The target is a transposase, or possibly one domain of it.

Target sequence: MSEAKRSPGDVLRETRKKDSRTKRAKVLATVDAMKARGETVTFLAVARTAGVSKWLVYAEGVREHVEAAVKSQAKAGRRTKLAGRDASAASLATDLALVREENKALREERDRLKKAVQRSLGAQLDQAGTKELNQRVNELLAAVERTALERDQIRAERDELKRRLTEAEDDLAAARAAGKEMFKRINRT

Starting minibinder sequence: MTPYEQAIVLAAMLEYTDNQLEDNAFAVKHSDDPEYYQRRYDEYARIKGILAPLFDEANEADEAEQ

The two are predicted to dock like this:
Amino acid sequence: MSEAKRSPGDVLRETRKKDSRTKRAKVLATVDAMKARGETVTFLAVARTAGVSKWLVYAEGVREHVEAAVKSQAKAGRRTKLAGRDASAASLATDLALVREENKALREERDRLKKAVQRSLGAQLDQAGTKELNQRVNELLAAVERTALERDQIRAERDELKRRLTEAEDDLAAARAAGKEMFKRINRT
Amino acid sequence: MTPYEQAIVLAAMLEYTDNQLEDNAFAVKHSDDPEYYQRRYDEYARIKGILAPLFDEANEADEAEQ
């Protein structure tokens, strides 16, 4: 049975897919090796070390591994600083307000970037393909925005639940301590 | 958008742009209308020239925040 002939364009796209899978695996291995050597992991450093494009390290499925390494290194230093900080209810309320204001500023900055990219693309392209490219770019921007907003909402909910759990644990400990004191007083009599 | 989120978006655009550059360069060599595909290639090359510096700025800003 003869195989259907693939066009040269089909071969190109298949080769690109295979190369992409190989480069993704290389990035993941590079991150692990850099961590093992005690090297600082950054997106640019990983791309340079792995010999891949700077945008590949930001690809879905790859960037999460790089980001986890970056955050792990930063989190170790941040946990040391946070352990030394004195937090109060007023301080926590102020921190929440600052995060909400930062989220508003980030949305405004994203909108400025989106409009600048759309204007630049539109000015550079004259064909029907230009309109289609702009639509695909807008779809990608919208999808990234929705994912980022969902992630931020889930993180905020997780942080609120952690705060409530800690408060409940403290209340329970206080109730148990009060009960022990009452039991001691009763038993002395 | 955070610089990290800006870099993600620009990276996706640049990956698409690179794929279009590759596809159109191939079509210049293999199609019946190479001038059409050369014009498309040149347009995407201009787009890359705009997007790549924006990506570099976002990446540098993201690294500075670490």
């Amino acid at each position: 049975m003869s195989e259907a002939k693939r066009s040269p364009g089909d071969v190109l796209r298949e080769t690109r897919k295979k190369d992409s899978r190989t480069k993704r695996a290389k990035v993941l291995a590079t991150v692990d090796a850099m961590k093992a050597r005690g090297e600082t992991v950054t997106f640019l450093a990983v791309a340079r070390t792995a010999g891949v494009s700077k945008w590949l390290v930001y690809a879905e499925g790859v960037r999460e591994h790089v980001e986890a390494a970056v955050k792990s290194q930063a989190k170790a230093g941040r946990r040391t600083k946070l352990a030394g900080r004195d937090a109060s209810a007023a301080s926590l309320a102020t921190d929440l307000a600052l995060v909400r204001e930062e989220n508003k500023a980030l949305r405004e900055e994203r909108d400025r970037l989106k409009k600048a990219v759309q204007r630049s693309l539109g000015a550079q392209l004259d064909q029907a393909g230009t309109k289609e490219l702009n639509q695909r770019v807008n779809e990608l921007l919208a999808a990234v925005e929705r994912t980022a907003l969902e992630r931020d909402q889930i993180r905020a909910e997780r942080d609120e639940l952690k705060r409530r759990l800690t408060e409940a644990e403290d209340d329970l400990a206080a109730a148990r301590a009060a009960g022990k004191e009452m039991f001691k007083r009763i038993n002395r009599t | 958008m955070t610089p990290y989120e800006q870099a993600i978006v620009l990276a996706a655009m640049l990956e698409y742009t690179d794929n279009q550059l590759e596809d159109n360069a191939f079509a210049v060599k293999h199609s019946d209308d190479p001038e059409y595909y050369q014009r498309r290639y040149d347009e995407y090359a201009r787009i890359k020239g705009i997007l790549a510096p924006l990506f570099d700025e976002a990446n540098e800003a993201d690294e500075a925040e670490q």

All structures and outcomes described here come from a structural model, so they are plausible predictions that no experiment has checked.

The first candidate combines Leu10→Met, Ala11→Asn and Phe55→Trp in the binder, and predicted affinity falls sharply. In the starting design, Ala11 rests against the target's Trp55 and Tyr58, Phe55 lies against the same two rings and Lys54, and Leu10 only grazes Val117. A polar amide and a bulkier ring may both fit poorly on that aromatic surface. However, the model cannot place this candidate reliably, and no single replacement can be blamed.

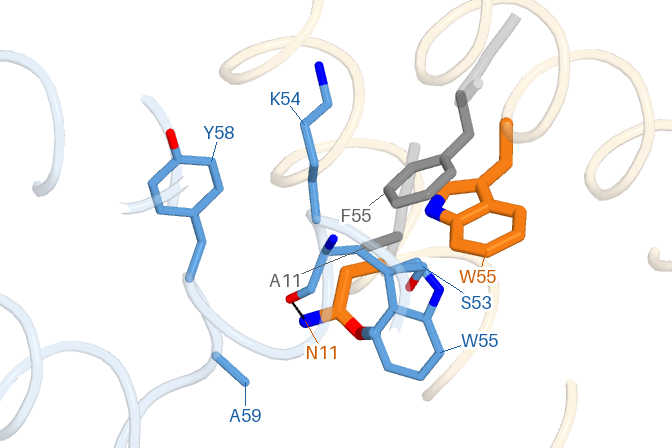
Phe55→Trp and Ala11→Asn near the target's Lys54, Trp55 and Tyr58, with old side chains in gray, new ones in orange and target residues in blue. Dashes in these pictures mark polar contacts in a single prediction; the text counts only contacts that most of the models share.

Ile47→Tyr, in the binder's second helix, leaves predicted affinity essentially unchanged. The isoleucine touches the target's Leu121, whereas the tyrosine meets Leu133 in a shifted pose. One hydrophobic contact seems to stand in for another, and the starting design is kept.

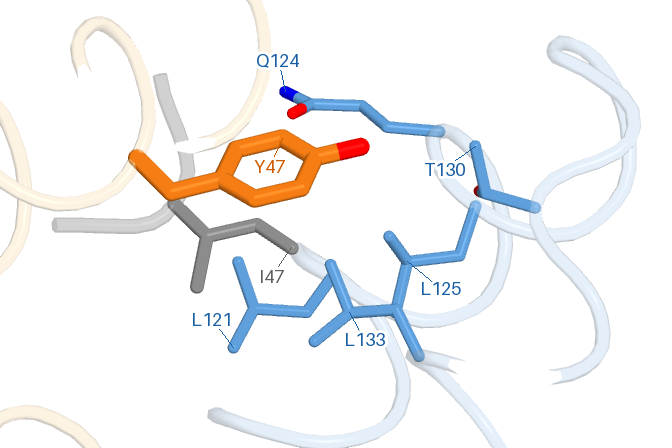
Ile47→Tyr with the target's Leu121, Gln124 and Leu133.

Glu63→Gln, near the binder's C-terminus, is computed to be unfavorable. The glutamate lies against the target's Thr42, hydrogen-bonds to it and also bonds to the backbone of Leu44. Glutamine keeps only the hydrogen bond to Thr42, and the pose shifts. The two side chains are almost the same size, which suggests that the carboxylate itself matters, perhaps as the better acceptor for backbone NH groups at the start of a target helix.

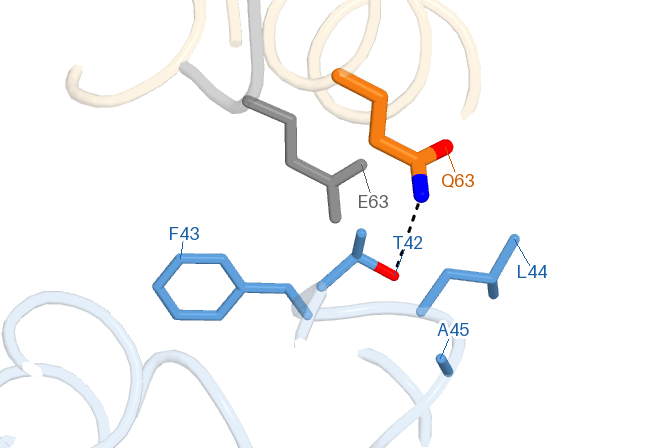
Glu63→Gln beside the target's Thr42, Phe43 and Leu44.

With Ile8→Val, Ala12→Val and Glu22→Val together in the first helix, predicted affinity falls steeply. Beforehand, Ile8 leans on the target's Arg63, Ala12 just brushes Leu140, and Glu22 lies against Leu12 while forming a salt bridge with Arg16. Valine cannot make that bridge, and three more valines could weaken the helix. Both explanations are tentative, since the replacements come together and yield no dependable pose.

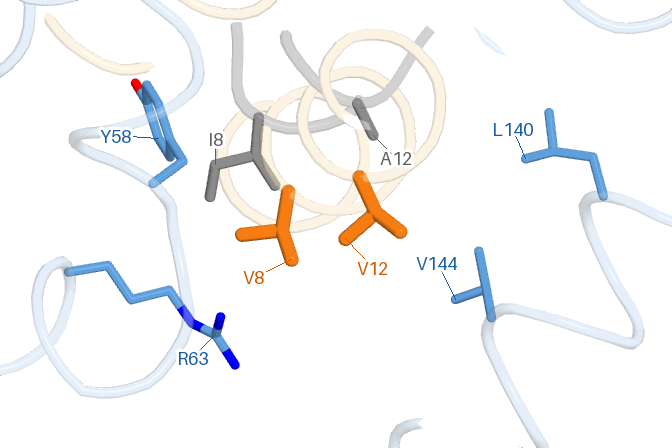
Ile8→Val and Ala12→Val with the target's Tyr58, Arg63, Leu140 and Val144.

The next candidate, Arg40→Ser, is computed to be neutral. Neither side chain at this position in the second helix makes a lasting contact with the target, so there seems little to gain or lose. The pose moves, but the starting design remains the best so far.

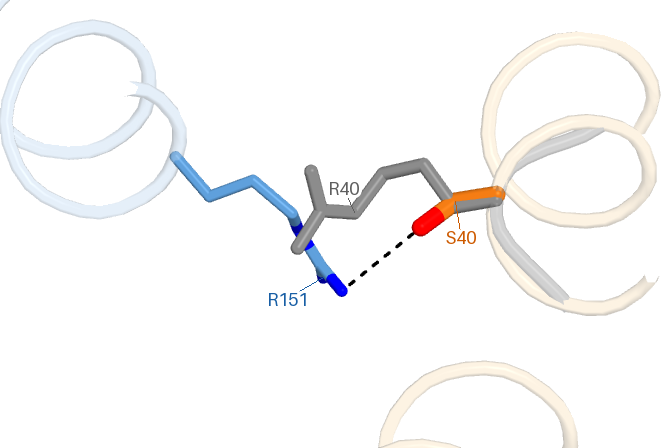
Arg40→Ser and the target's Arg151, with the old binder laid onto the new pose.

Predicted affinity falls with Glu63→Gly. Without a side chain, this binder position loses its hold on the target's Thr42 and the Leu44 backbone. Elsewhere the binder's Tyr16 reaches Leu140 and its Asp62 hydrogen-bonds to Tyr58, but these gains apparently do not compensate. As with glutamine, losing the carboxylate is the likely cost.

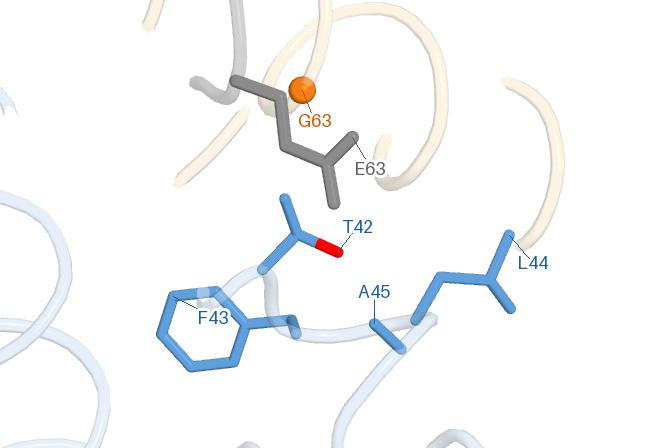
Glu63→Gly beside the target's Thr42, Phe43 and Leu44.

Asp62→His is computed to be favorable. The aspartate hardly reaches the target's Phe43 and Tyr58, while the histidine ring settles against Phe43 and hydrogen-bonds to Glu67. A ring that can also donate a hydrogen bond plausibly suits this aromatic and acidic patch better than a short carboxylate does. As the pose adjusts, the binder's Asn59 gains contact with Tyr58, and its Tyr4 loses a hydrogen bond to Glu67. This candidate becomes the best design so far, and His62 is carried forward.

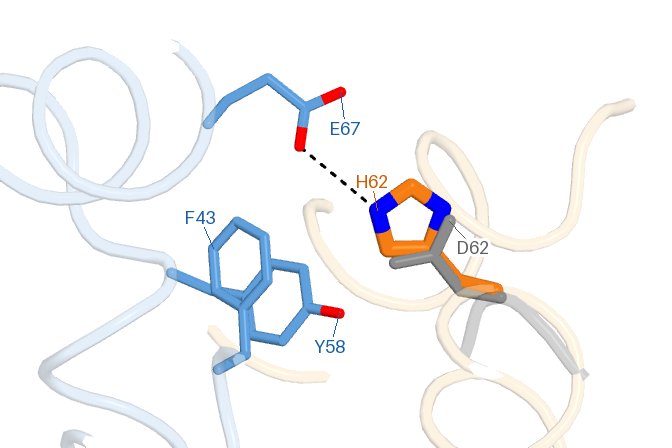
Asp62→His with the target's Phe43, Tyr58 and Glu67, with the old binder laid onto the new pose.

On that background, Glu63→Ala makes predicted affinity fall. Here the glutamate touches the target's Thr42 and hydrogen-bonds to the backbone of both Phe43 and Leu44, while alanine makes no steady contact. The pose shifts, and the binder's Tyr4 and His62 lose contacts with Glu67, although its Lys48 reaches Trp55. Alanine favors helices, so this result points to the missing glutamate interactions more than to helix stability.

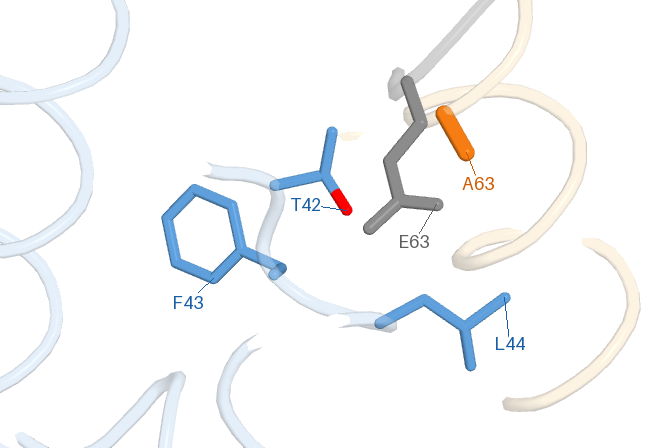
Glu63→Ala beside the target's Thr42, Phe43 and Leu44.

Asp23→Pro, in the first helix, is computed to be strongly unfavorable. A salt bridge with the target's Arg16 gives way to a contact with Leu12. In the altered pose, the binder's Asp18 loses its hydrogen bond to Trp55, Glu22 leaves Leu12 and Phe26 leaves Gly9, though Ile8 and Lys48 gain contacts with Tyr58 and Trp55, respectively. Proline lacks the backbone NH that a helix needs, so distortion probably adds to the cost of the lost charge.

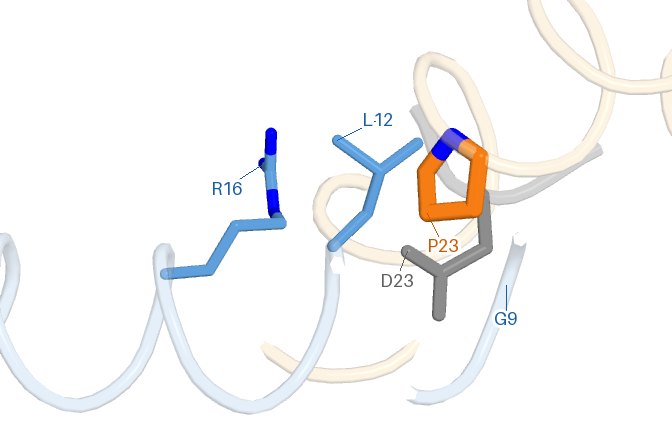
Asp23→Pro with the target's Gly9, Leu12 and Arg16, with the old binder laid onto the new pose.

When Asn19→Asp, Glu43→Arg and Asn59→Ser enter the binder together, predicted affinity rises. Position 19 still lies against the target's Arg16, and its hydrogen bond becomes a salt bridge. Position 43 gives up a salt bridge with Arg136 and finds no steady partner. The smaller Ser59 loses the asparagine's hydrogen bond to Tyr58 but nestles against both Tyr58 and Leu44.

The pose also shifts. The binder's Tyr4 regains its hydrogen bond to Glu67, His62 bonds to Tyr58 instead of Glu67, Lys48 meets Trp55, and Glu63 loses its bond to the Leu44 backbone. A snugger fit around Tyr58 could explain the gain, but this candidate cannot apportion the credit. All three replacements are carried forward in the new best design so far.

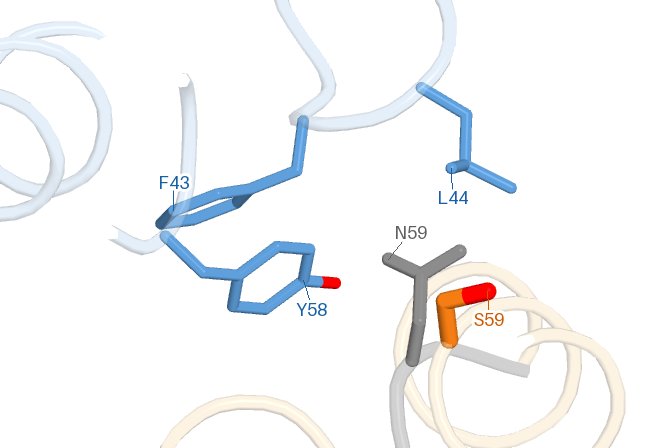
Asn59→Ser among the target's Phe43, Leu44 and Tyr58.

Predicted affinity holds about level with Ile50→Met. Although the binder's Ile50 touched the target's Gln124 at the start, it has no steady partner in the best design so far. Methionine finds none either, despite a shift in pose, and is not kept.

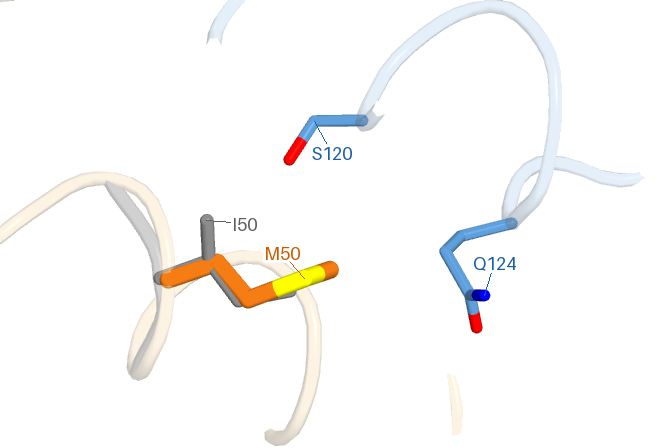
Ile50→Met with the target's Ser120 and Gln124, with the old binder laid onto the new pose.

The reversion Asp19→Asn is computed to make no appreciable difference. The pose shifts, but the side chain stays against the target's Arg16, trading its salt bridge for a hydrogen bond. A neutral partner may suffice because the binder's Glu22 and Asp23 already supply negative charge nearby. This suggests that the earlier gain owes more to position 43, position 59 or both. Asp19 stays.

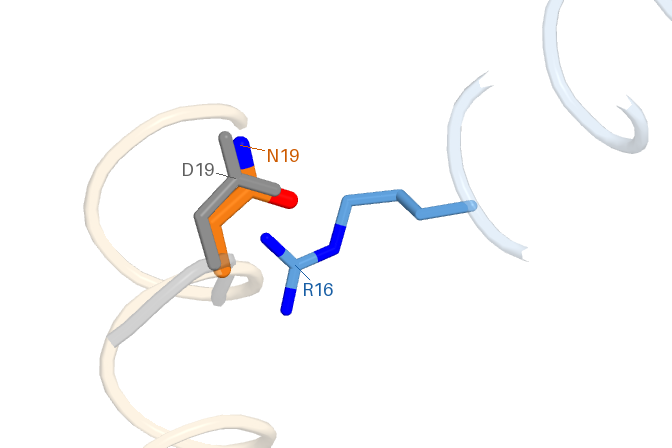
Asp19→Asn next to the target's Arg16.

For Ala11→Pro, predicted affinity falls. The binder's alanine touches the target's Trp55, and proline extends that contact to Tyr58 and Ala59. Yet the pose changes, the binder's Asp18 loses its hydrogen bond to Trp55, and its Ser59 leaves Leu44. Proline probably strains the first helix, so the extra local contact comes at the expense of the wider fit.

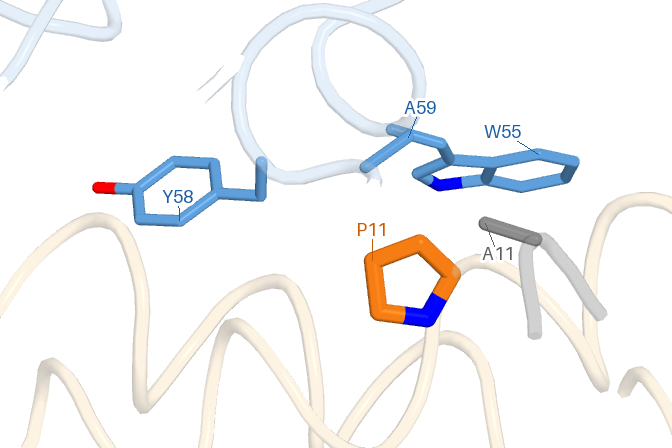
Ala11→Pro against the target's Trp55, Tyr58 and Ala59.

Arg43→Lys in the binder is computed to be neutral. Neither side chain engages the target steadily. Both are positive, so the exchange does not reveal whether removing the original glutamate helped. Arg43 is retained.

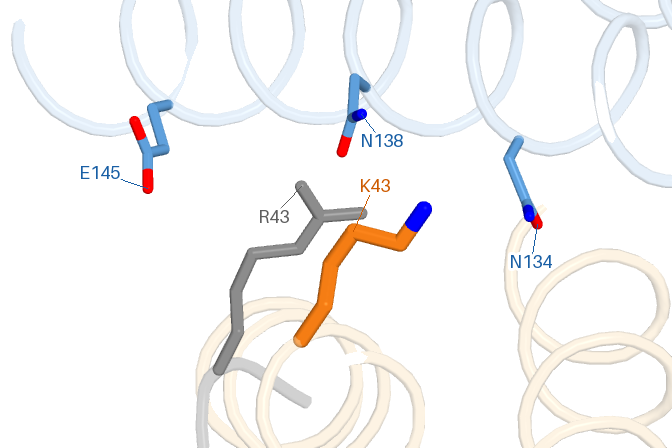
Arg43→Lys with the target's Asn134, Asn138 and Glu145.

A candidate carrying Tyr4→Ile, Leu14→Val and Phe55→Ile is computed to be highly unfavorable. In the best design so far, the binder's Tyr4 lies against the target's Phe43, Tyr58 and Glu67 and hydrogen-bonds to Glu67. Leu14 rests on Trp55, and Phe55 covers Lys54, Trp55 and Tyr58. Smaller, β-branched side chains would be expected to cover this surface less well, and isoleucine lacks the tyrosine hydroxyl. No reliable pose emerges, so the individual costs remain unknown.

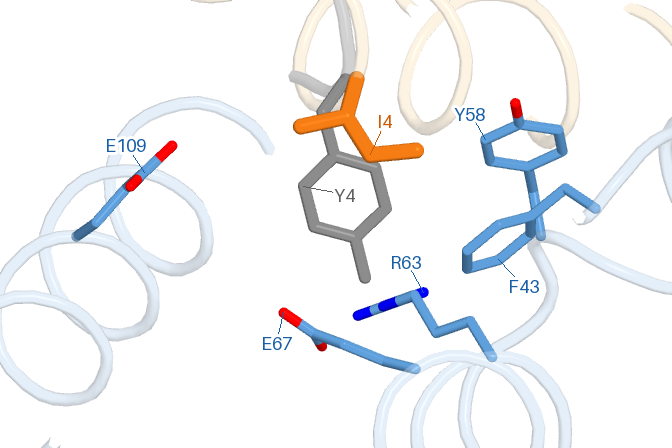
Tyr4→Ile with the target's Phe43, Tyr58 and Glu67, with the variant laid onto the earlier design's pose.

The best design overall therefore carries Asn19→Asp, Glu43→Arg, Asn59→Ser and Asp62→His. Its predicted affinity is far above that of the starting design, and its interface is modelled with confidence.

Final sequence: MTPYEQAIVLAAMLEYTDDQLEDNAFAVKHSDDPEYYQRRYDRYARIKGILAPLFDEASEAHEAEQ

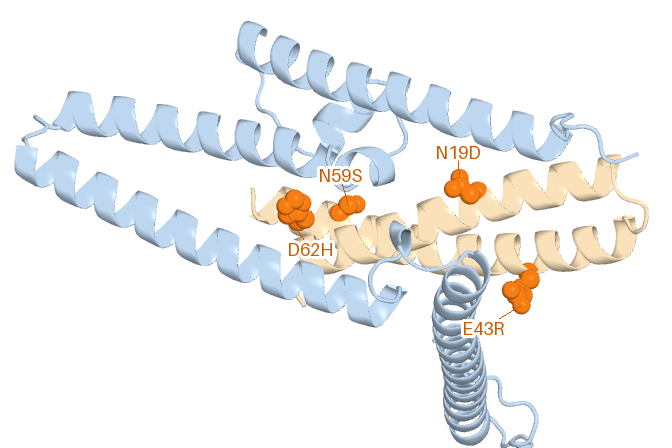
The whole final complex, with the target in pale blue, the binder in pale orange and the side chains that differ from the start as orange spheres.

Against this target, the predictions favor close coverage of the aromatic surface formed by its Phe43, Trp55 and Tyr58. The binder provides this with rings at Tyr4, Phe55 and His62, aliphatic side chains at Ile8 and Leu14, and small residues at Ala7, Ala11 and Ser59. Histidine over aspartate at 62 is supported by a single replacement, while the evidence for most of the others comes from combined replacements or contacts alone.

Around that surface, the predictions favor acidic binder residues: Glu63 at the target's Thr42, Asp56 at Lys54, and Glu22 and Asp23 at Arg16, with either aspartate or asparagine at 19. The binder's Asp18 adds a hydrogen bond to Trp55, and its Phe26 covers the target's Pro8, Gly9 and Leu12. Binder positions 40, 47 and 50 tolerate the replacements tried, and 43 accepts arginine or lysine. The changes to avoid, according to the model, are proline at 11 or 23, loss of the glutamate at 63, and altering several interface residues at once around the target's aromatic rings.